# Shaping an antibody interface against a YgiT-type zinc finger

The starting design was an antibody Fv that laid its long heavy CDR-H3 loop along the strands of a YgiT-type zinc finger domain protein from Euryarchaeota, while CDR-H1 and CDR-H2 rested against a neighbouring helix.

Target sequence: MKCVICKHGELIPGVTSLLFEKNNSTVVIKSVPVHVCDNCGESYVPDETAEKIMALVESVEKQGIIIDVRNFSSEVPAVCS

Starting design: VH: QVQLVQSGAEVKKPGSSVKVSCKASGGIIRVLAISWVRQAPGQGLEWMGWIDLIEGTTNYAQKFQGRVIITADESSNTAYMELNSLKSEDTAVYYCAKHQKELIVSKQKILFIGMKIWGQGTMVTVSS VL: DIVLTQTPLSLPVSLGDQASISCRSSQSVVDSDGNTYLHWYLQKPGQSPKLLIYKVSNRLSGVPDRFSGSGSGTDFTLKISRVEAEDLGVYFCSQDLESSPFTFGAGTKLELK

Predicted structure:
């Protein structure tokens, strides 16, 4: 799969750390599985991983936590279904 | 894994309205992008519109502008599609579907890429 | 709206044949981000549609490698290298370009001769 940013590299599996700010909360998520362009280094967070991250950031903000630093987990945070 | 479960079949009279529900499990409706697609008996797929609560956007196909209302309720984790002023040609199976997402990190841009997870469909029959 | 024209509308085959389905868009489905928002679905009788290929050529996990997508600009093709009984059904192309309402092709019915 070709990188759409540089249009030259291929996307390969990798990991990265991501920082998200939402309102008064900052969330750092380490060891996030991504696809990385082998030419320009752009990172792409795939489908289910992106949804899990968005749910985590929402959960941290709702709890009023100002700073949260954690490793990525494949499990969804415990919230009412 | 996200699952979408829709409300049951309905029989309606012309001129009335229908509201189909789509309950999400294994995910939080707020972070999902949900489309509604219908299929008349023996016919193809017809996109009606979508909702994305994070972006705060709803978008409707021109054919359904003014007749369709797509909403979501975070407390019940459920999306809804309401179709007003029903006609016999609105007889169809109605599907909700969750889009695939991809985040481009440096641009902080979310791409919506096809409809990966589909509900089971809801048959709506409009007859006099 | 972007119109997607599928040909053929019906494609009778024998098992083991190669199948090829065309989708032509009335205008470009390439966004300013360089992505081509053209996808392929299979709907088997009595089932919901199933996403097979996204962004022209990317197979979803679990989709057999006998399925391949290709194309650029406005002309796109889905190929099945050796048709199996489980591949029968109706194939739809779709576009979900953000600047336009999403649309589907009319469908191509892959059926036994």
């Amino acid at each position: 799969m070709k990188c759409v940013i540089c249009k030259h590299g291929e996307l390969i599996p990798g990991v990265t750390s991501l920082l998200f700010e939402k309102n008064n909360s900052t969330v750092v998520i380490k060891s996030v599985p991504v696809h990385v362009c082998d030419n320009c280094g752009e990172s792409y967070v795939p489908d289910e991983t992106a949804e899990k991250i968005m749910a985590l950031v929402e959960s941290v903000e709702k709890q009023g936590i100002i700073i949260d630093v954690r490793n990525f987990s494949s499990e969804v945070p415990a919230v009412c279904s | 894994q996200v699952q979408l479960v829709q409300s049951g079949a309905e029989v309606k009279k012309p001129g009335s309205s229908v509201k189909v529900s789509c309950k999400a499990s294994g995910g939080i409706i707020r972070v999902l992008a949900i489309s509604w697609v219908r299929q008349a008996p023996g016919q193809g797929l017809e996109w009606m519109g979508w909702i994305d609560l994070i972006e705060g956007t709803t978008n409707y196909a021109q054919k359904f502008q003014g007749r369709v209302i797509i909403t979501a309720d975070e407390s019940s984790n459920t999306a809804y599609m309401e179709l007003n002023s029903l006609k016999s040609e609105d007889t169809a199976v109605y599907y909700c579907a969750k889009h695939q997402k991809e985040l481009i990190v440096s641009k902080q841009k979310i791409l919506f890429i096809g409809m990966k997870i589909w509900g089971q469909g809801t048959m709506v029959t409009v007859s006099s | 709206d972007i119109v997607l024209t599928q040909t053929p509308l019906s494609l009778p085959v024998s098992l083991g044949d190669q199948a090829s389905i065309s989708c032509r868009s009335s205008q470009s489905v390439v966004d300013s981000d360089g992505n081509t928002y053209l996808h392929w679905y299979l709907q088997k009788p009595g089932q919901s549609p199933k996403l097979l290929i996204y962004k022209v050529s990317n197979r979803l996990s679990g989709v057999p490698d006998r399925f391949s997508g290709s194309g650029s600009g406005t002309d796109f093709t889905l190929k099945i290298s050796r048709v199996e009984a489980e591949d029968l059904g109706v194939y739809f192309c779709s576009q979900d370009l953000e600047s336009s309402p999403f649309t589907f092709g009319a469908g191509t019915k892959l059926e036994l001769k």

Antibody residues are labelled heavy or light and numbered sequentially along each chain. All structures and outcomes came from computation, not from laboratory measurement.

Heavy Leu103 and Val105 formed backbone hydrogen bonds with target Val45 and Ser43, respectively, and heavy Lys98 and Lys116 formed salt bridges with target Asp47. Along the helix, heavy Val31 covered target Met54 and Ala55, and heavy Arg30 paired with target Glu58. Each step mutated the best design so far, called the parent sequence, and was compared with it.

## CDR-H3 along the strand and the start of the helix

In step 1, heavy Leu103→Tyr was predicted to impair binding. Like leucine, tyrosine lay against target Phe20 and Val45 and kept the backbone bond to Val45. The larger ring found no new partner in this setting, so its bulk may have gone unrewarded. Leucine stayed.

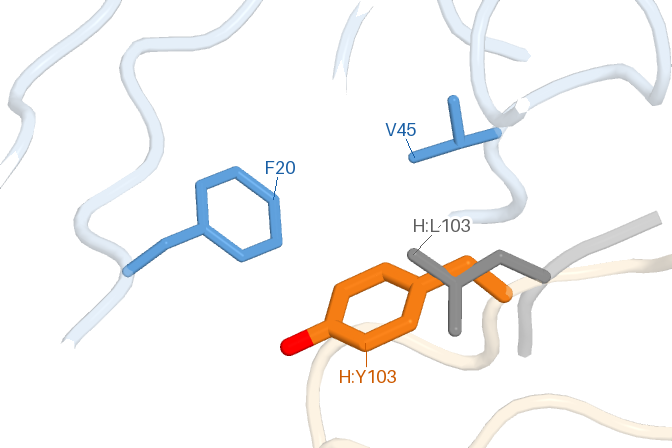
Heavy Leu103→Tyr beside target Phe20 and Val45, with the old side chain in gray, the new one in orange and target residues in blue. Dashes in these pictures mark polar contacts in a single prediction; the description keeps to bonds found in a majority of the models.

Step 2 combined heavy Lys101→His/light Asn35→His, and predicted affinity was higher. Heavy His101 preserved the backbone bonding to target Asp47 and added packing against target Asp47 and Glu51. In CDR-L1, light His35 settled onto target Val4, which asparagine had only grazed, although heavy Ile104 lost contact with target Ile5. Either ring could have supplied the gain, and both entered the parent sequence.

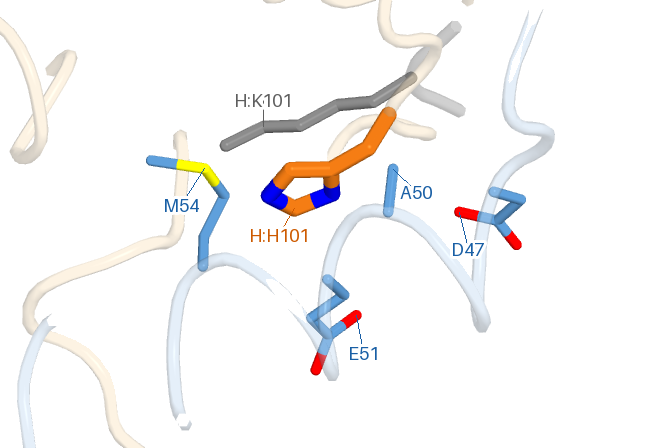
Heavy Lys101→His among target Asp47, Ala50, Glu51 and Met54.

The step 3 variant, heavy Leu32→Phe/heavy Val105→Ile, was expected to be a weaker binder. Phenylalanine simply kept the CDR-H1 contact with target Glu51. Isoleucine reached further, to target Val34 and Val45, but lost the backbone hydrogen bonds to target Glu42 and Ser43. Trading strand pairing for packing was a plausible cost, though the mutations were not tested separately. Neither was kept.

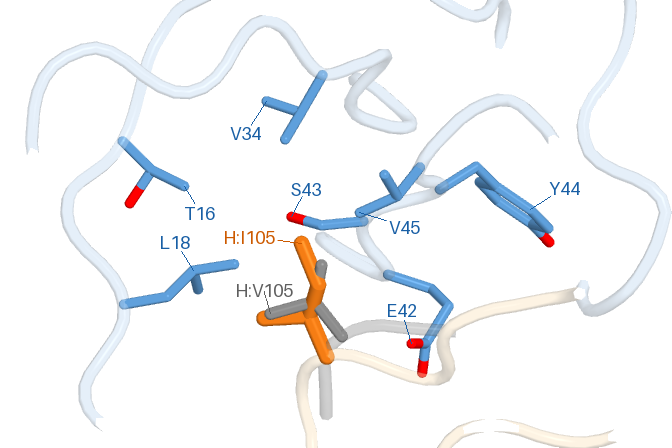
Heavy Val105→Ile with target Leu18, Val34, Glu42, Ser43 and Val45.

Heavy His101→Arg, in step 4, had a strongly negative predicted effect. The backbone bonds to target Asp47 survived, but packing shifted from target Asp47 and Glu51 to Met54, and heavy Ile28 lost target Ala55. Despite the acidic surroundings, a compact ring apparently fitted better than a long, positively charged side chain, and histidine remained.

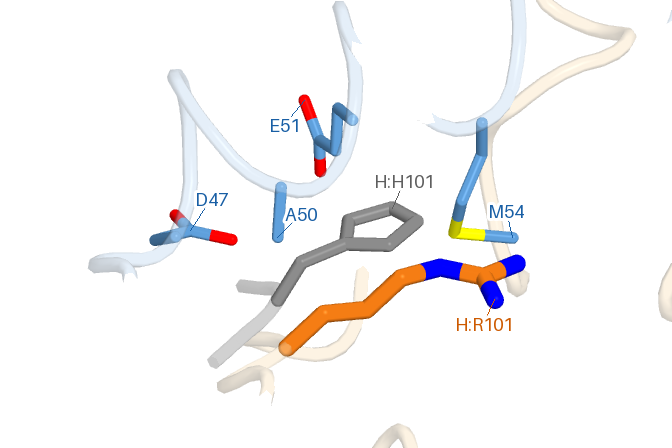
Heavy His101→Arg near target Asp47, Glu51 and Met54.

## The flanks of CDR-H3 and the light chain

Step 5 introduced heavy Gln108→His, which lowered predicted affinity and was discarded. Glutamine had hydrogen-bonded to the backbone of target Leu19, whereas histidine hardly reached that residue. The stiffer ring probably could not place a polar group where the flexible amide had been.

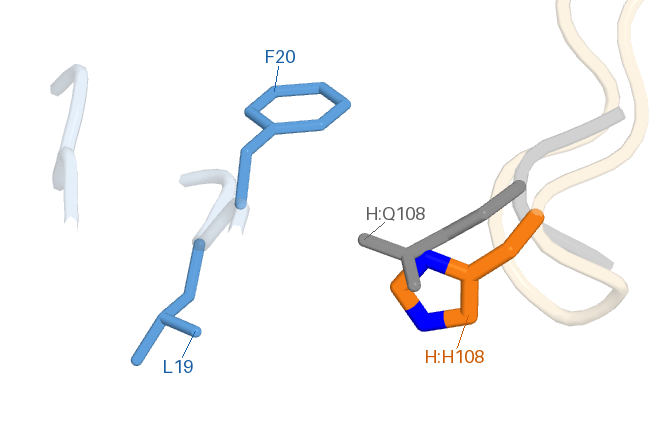
Heavy Gln108→His next to target Leu19 and Phe20.

For heavy Gln100→Arg/light Phe102→His, in step 6, the predicted effect was negative. Arginine leaned on target Asp47 as glutamine had, without gaining a salt bridge, and light position 102 in CDR-L3 had no lasting target contact in either form. New contacts appeared elsewhere with target Met1 and Ile5, but heavy Gln108 lost its bond to target Leu19. These mixed changes offered no clear cause, and the pair was dropped.

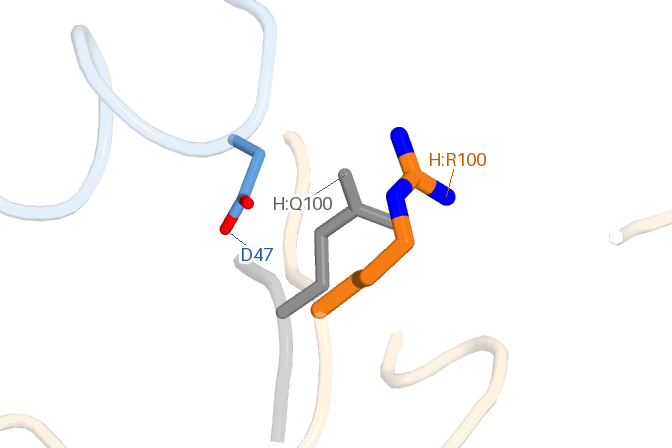
Heavy Gln100→Arg alongside target Asp47.

Step 7, heavy Ser106→Asn/light Gly34→Glu, was predicted to impair binding. Asparagine retained the backbone bond to target Glu42 but lost the hydrogen bond made by serine's hydroxyl, while light Glu34 found no stable partner. Heavy Lys116 gained a salt bridge with target Glu48, yet heavy His101 lost its main-chain pairing with target Asp47. The lost bonds may have outweighed the new bridge, and the parent sequence stood.

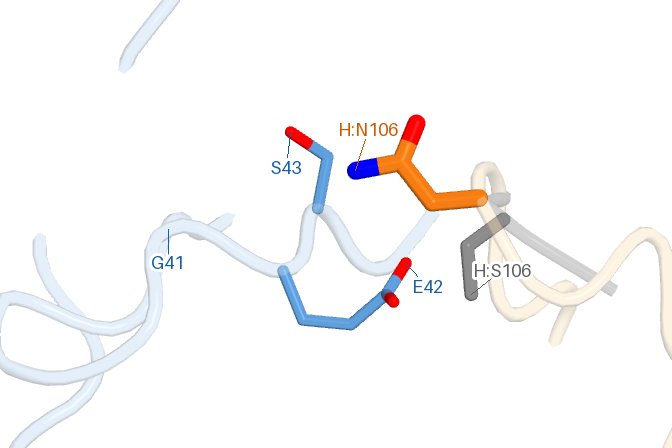
Heavy Ser106→Asn with target Gly41, Glu42 and Ser43.

## The helix face and the adjoining strands

With heavy Arg30→Lys/heavy Ile110→Leu, the step 8 design was expected to be a stronger binder. Lysine still touched target Glu58 and remained near the like charge of target Lys22, but lacked arginine's salt bridge. Leucine kept the contact with target Met54, and heavy Val31 gained one with target Glu58. A better fit along the helix may have compensated for the lost bridge. Both mutations were carried forward, their separate contributions unknown.

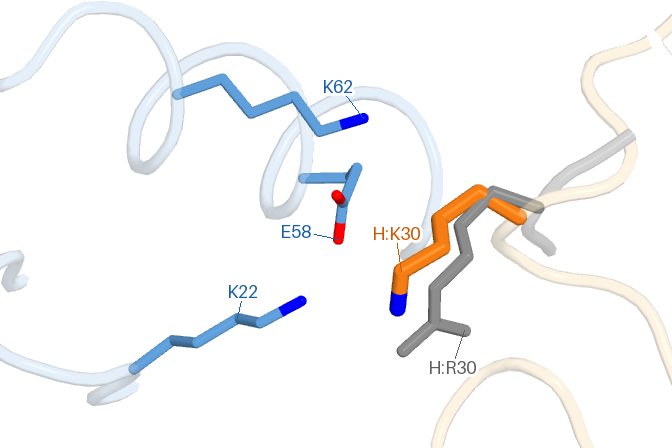
Heavy Arg30→Lys among target Lys22, Glu58 and Lys62.

Predicted affinity was far lower after heavy Glu102→Arg in step 9. Glutamate had only brushed target Tyr44 and Val45, whereas arginine hydrogen-bonded to target His35. Contacts were gained elsewhere with target Lys2 and Ile5, but others were lost, including heavy Gln100 with target Asp47 and heavy Val31 with target Glu58. The charge reversal may have shifted how the antibody sat, and glutamate was retained.

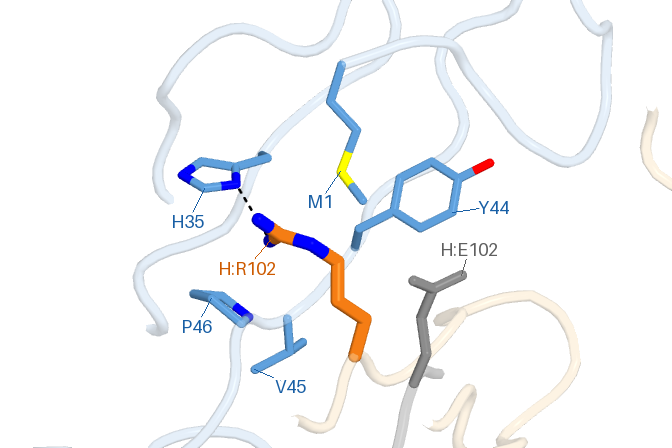
Heavy Glu102→Arg near target His35, Tyr44 and Val45.

Step 10 applied heavy Leu103→Tyr to the current parent sequence, where it was predicted to improve binding. Here leucine packed only against target Val45, while tyrosine spanned target Phe20, Val45 and Met54 with the backbone bond intact. Unlike in step 1, the ring added hydrophobic contacts, which probably explained the different outcome. Tyrosine was adopted, although heavy Gln108 lost its bond to target Leu19.

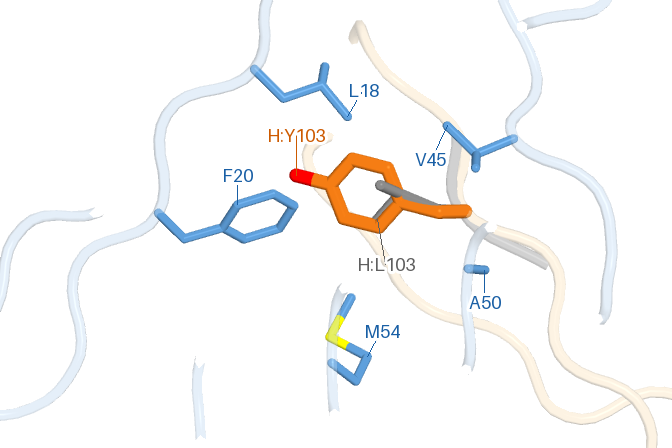
Heavy Leu103→Tyr with target Leu18, Phe20, Val45, Ala50 and Met54.

In step 11, heavy Gln100→Pro/light His35→Asn gave what was expected to be a much weaker binder. Proline still touched target Asp47, but asparagine largely withdrew from target Val4. Heavy Ile28 and Val31 both left target Glu58, while heavy Ile104 and Lys107 picked up target Ile5. Proline's backbone constraint, the missing histidine ring or both could have been responsible, and neither mutation was retained.

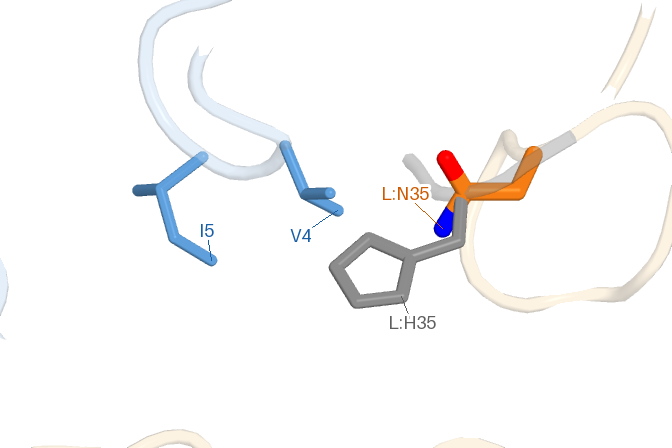
Light His35→Asn beside target Val4 and Ile5.

## CDR-H1 and the hydrophobic positions of CDR-H3

Step 12 paired heavy Gly26→Thr/heavy Val31→Thr, with a negative predicted effect. Heavy Thr26 gave up a marginal contact with target Val79. Heavy Thr31 held target Met54 and Ala55 but lost Glu58, and heavy Gln1 gained a hydrogen bond to target Glu48. Replacing a valine methyl with a hydroxyl may have suited the nonpolar helix patch poorly, though that mutation was not isolated. The pair was set aside.

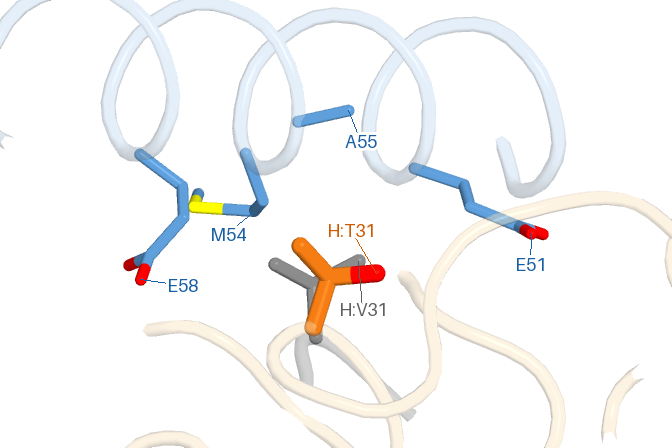
Heavy Val31→Thr facing target Glu51, Met54, Ala55 and Glu58.

Heavy Val105→Met, in step 13, was predicted to impair binding severely. Methionine kept the contact with target Leu18 and the backbone bond to target Ser43, but lost packing on Ser43 and the bond to target Glu42. Heavy Ile28, Val31 and Ile54 also lost helix contacts. Together with step 3, this suggested that side chains larger than valine disturbed the loop's seating on the strand. Valine stayed.

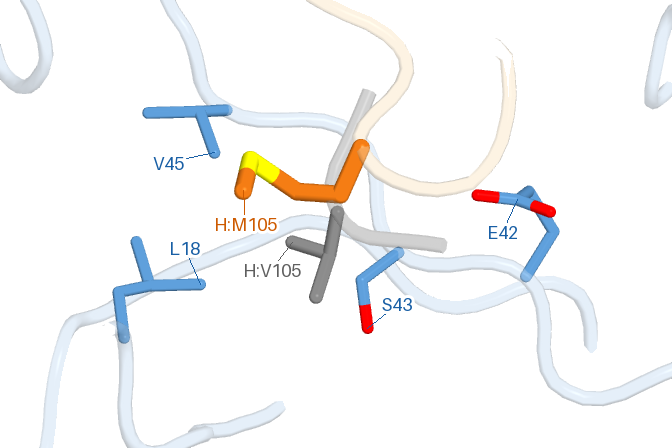
Heavy Val105→Met among target Leu18, Glu42, Ser43 and Val45.

In step 14, heavy Gly26→Asp left predicted affinity essentially unchanged. Glycine had only skimmed target Val79, and aspartate made no persistent contact, so this peripheral position seemed to contribute little. The parent sequence kept glycine.

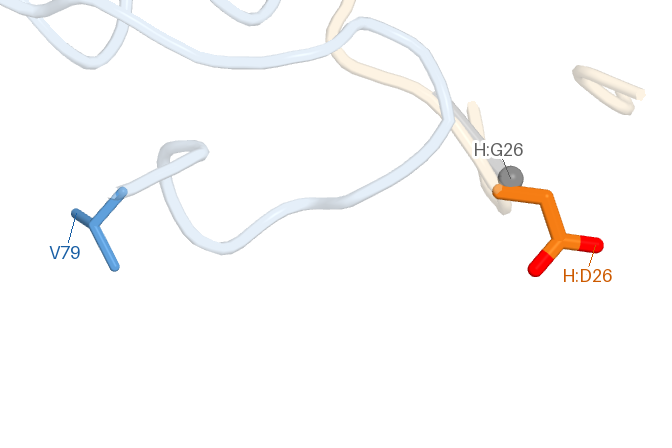
Heavy Gly26→Asp and target Val79.

For heavy Leu111→Tyr, in step 15, the predicted effect was positive, and the mutation was kept. Neither residue made sustained contact with the target, and elsewhere heavy Val31 lost target Glu58 and light Asn58 lost target Met1. The contacts did not explain the gain.

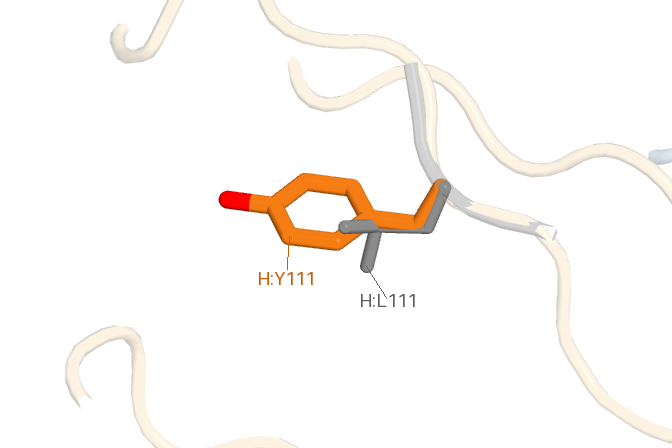
Heavy Leu111→Tyr, with no target residue near enough to be drawn.

## The interface as a whole

The best design carried heavy Arg30→Lys/Lys101→His/Leu103→Tyr/Ile110→Leu/Leu111→Tyr and light Asn35→His. It was expected to be a far stronger binder than the starting design, and its interface was modelled with confidence.

Final design: VH: QVQLVQSGAEVKKPGSSVKVSCKASGGIIKVLAISWVRQAPGQGLEWMGWIDLIEGTTNYAQKFQGRVIITADESSNTAYMELNSLKSEDTAVYYCAKHQHEYIVSKQKLYFIGMKIWGQGTMVTVSS VL: DIVLTQTPLSLPVSLGDQASISCRSSQSVVDSDGHTYLHWYLQKPGQSPKLLIYKVSNRLSGVPDRFSGSGSGTDFTLKISRVEAEDLGVYFCSQDLESSPFTFGAGTKLELK

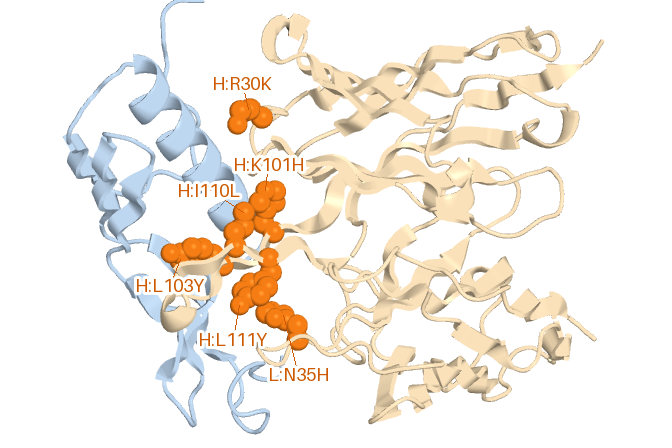
The final complex, with the target in pale blue, the antibody in pale orange and side chains that differ from the start as orange spheres.

The predictions favored a CDR-H3 anchored by backbone bonds from heavy positions 101, 103 and 105 to target Asp47, Val45 and Ser43. The preferred side chains were a compact histidine at heavy 101, a small valine at heavy 105, and tyrosine at heavy 103 when it could reach target Met54 as well as Phe20 and Val45. Around this core, the best design kept the heavy Ser106 hydroxyl on target Glu42, heavy Lys98 and Lys116 by target Asp47, nonpolar heavy Ile28, Val31 and Leu110 on the helix, and light His35 on target Val4. Tyrosine was also favored at heavy 111, without direct contact.

The predictions disfavored arginine at heavy 101 or 102, extra bulk at heavy 105 and histidine at heavy 108. Although the site was acidic, they rewarded close fit and intact backbone pairing more than added positive charge.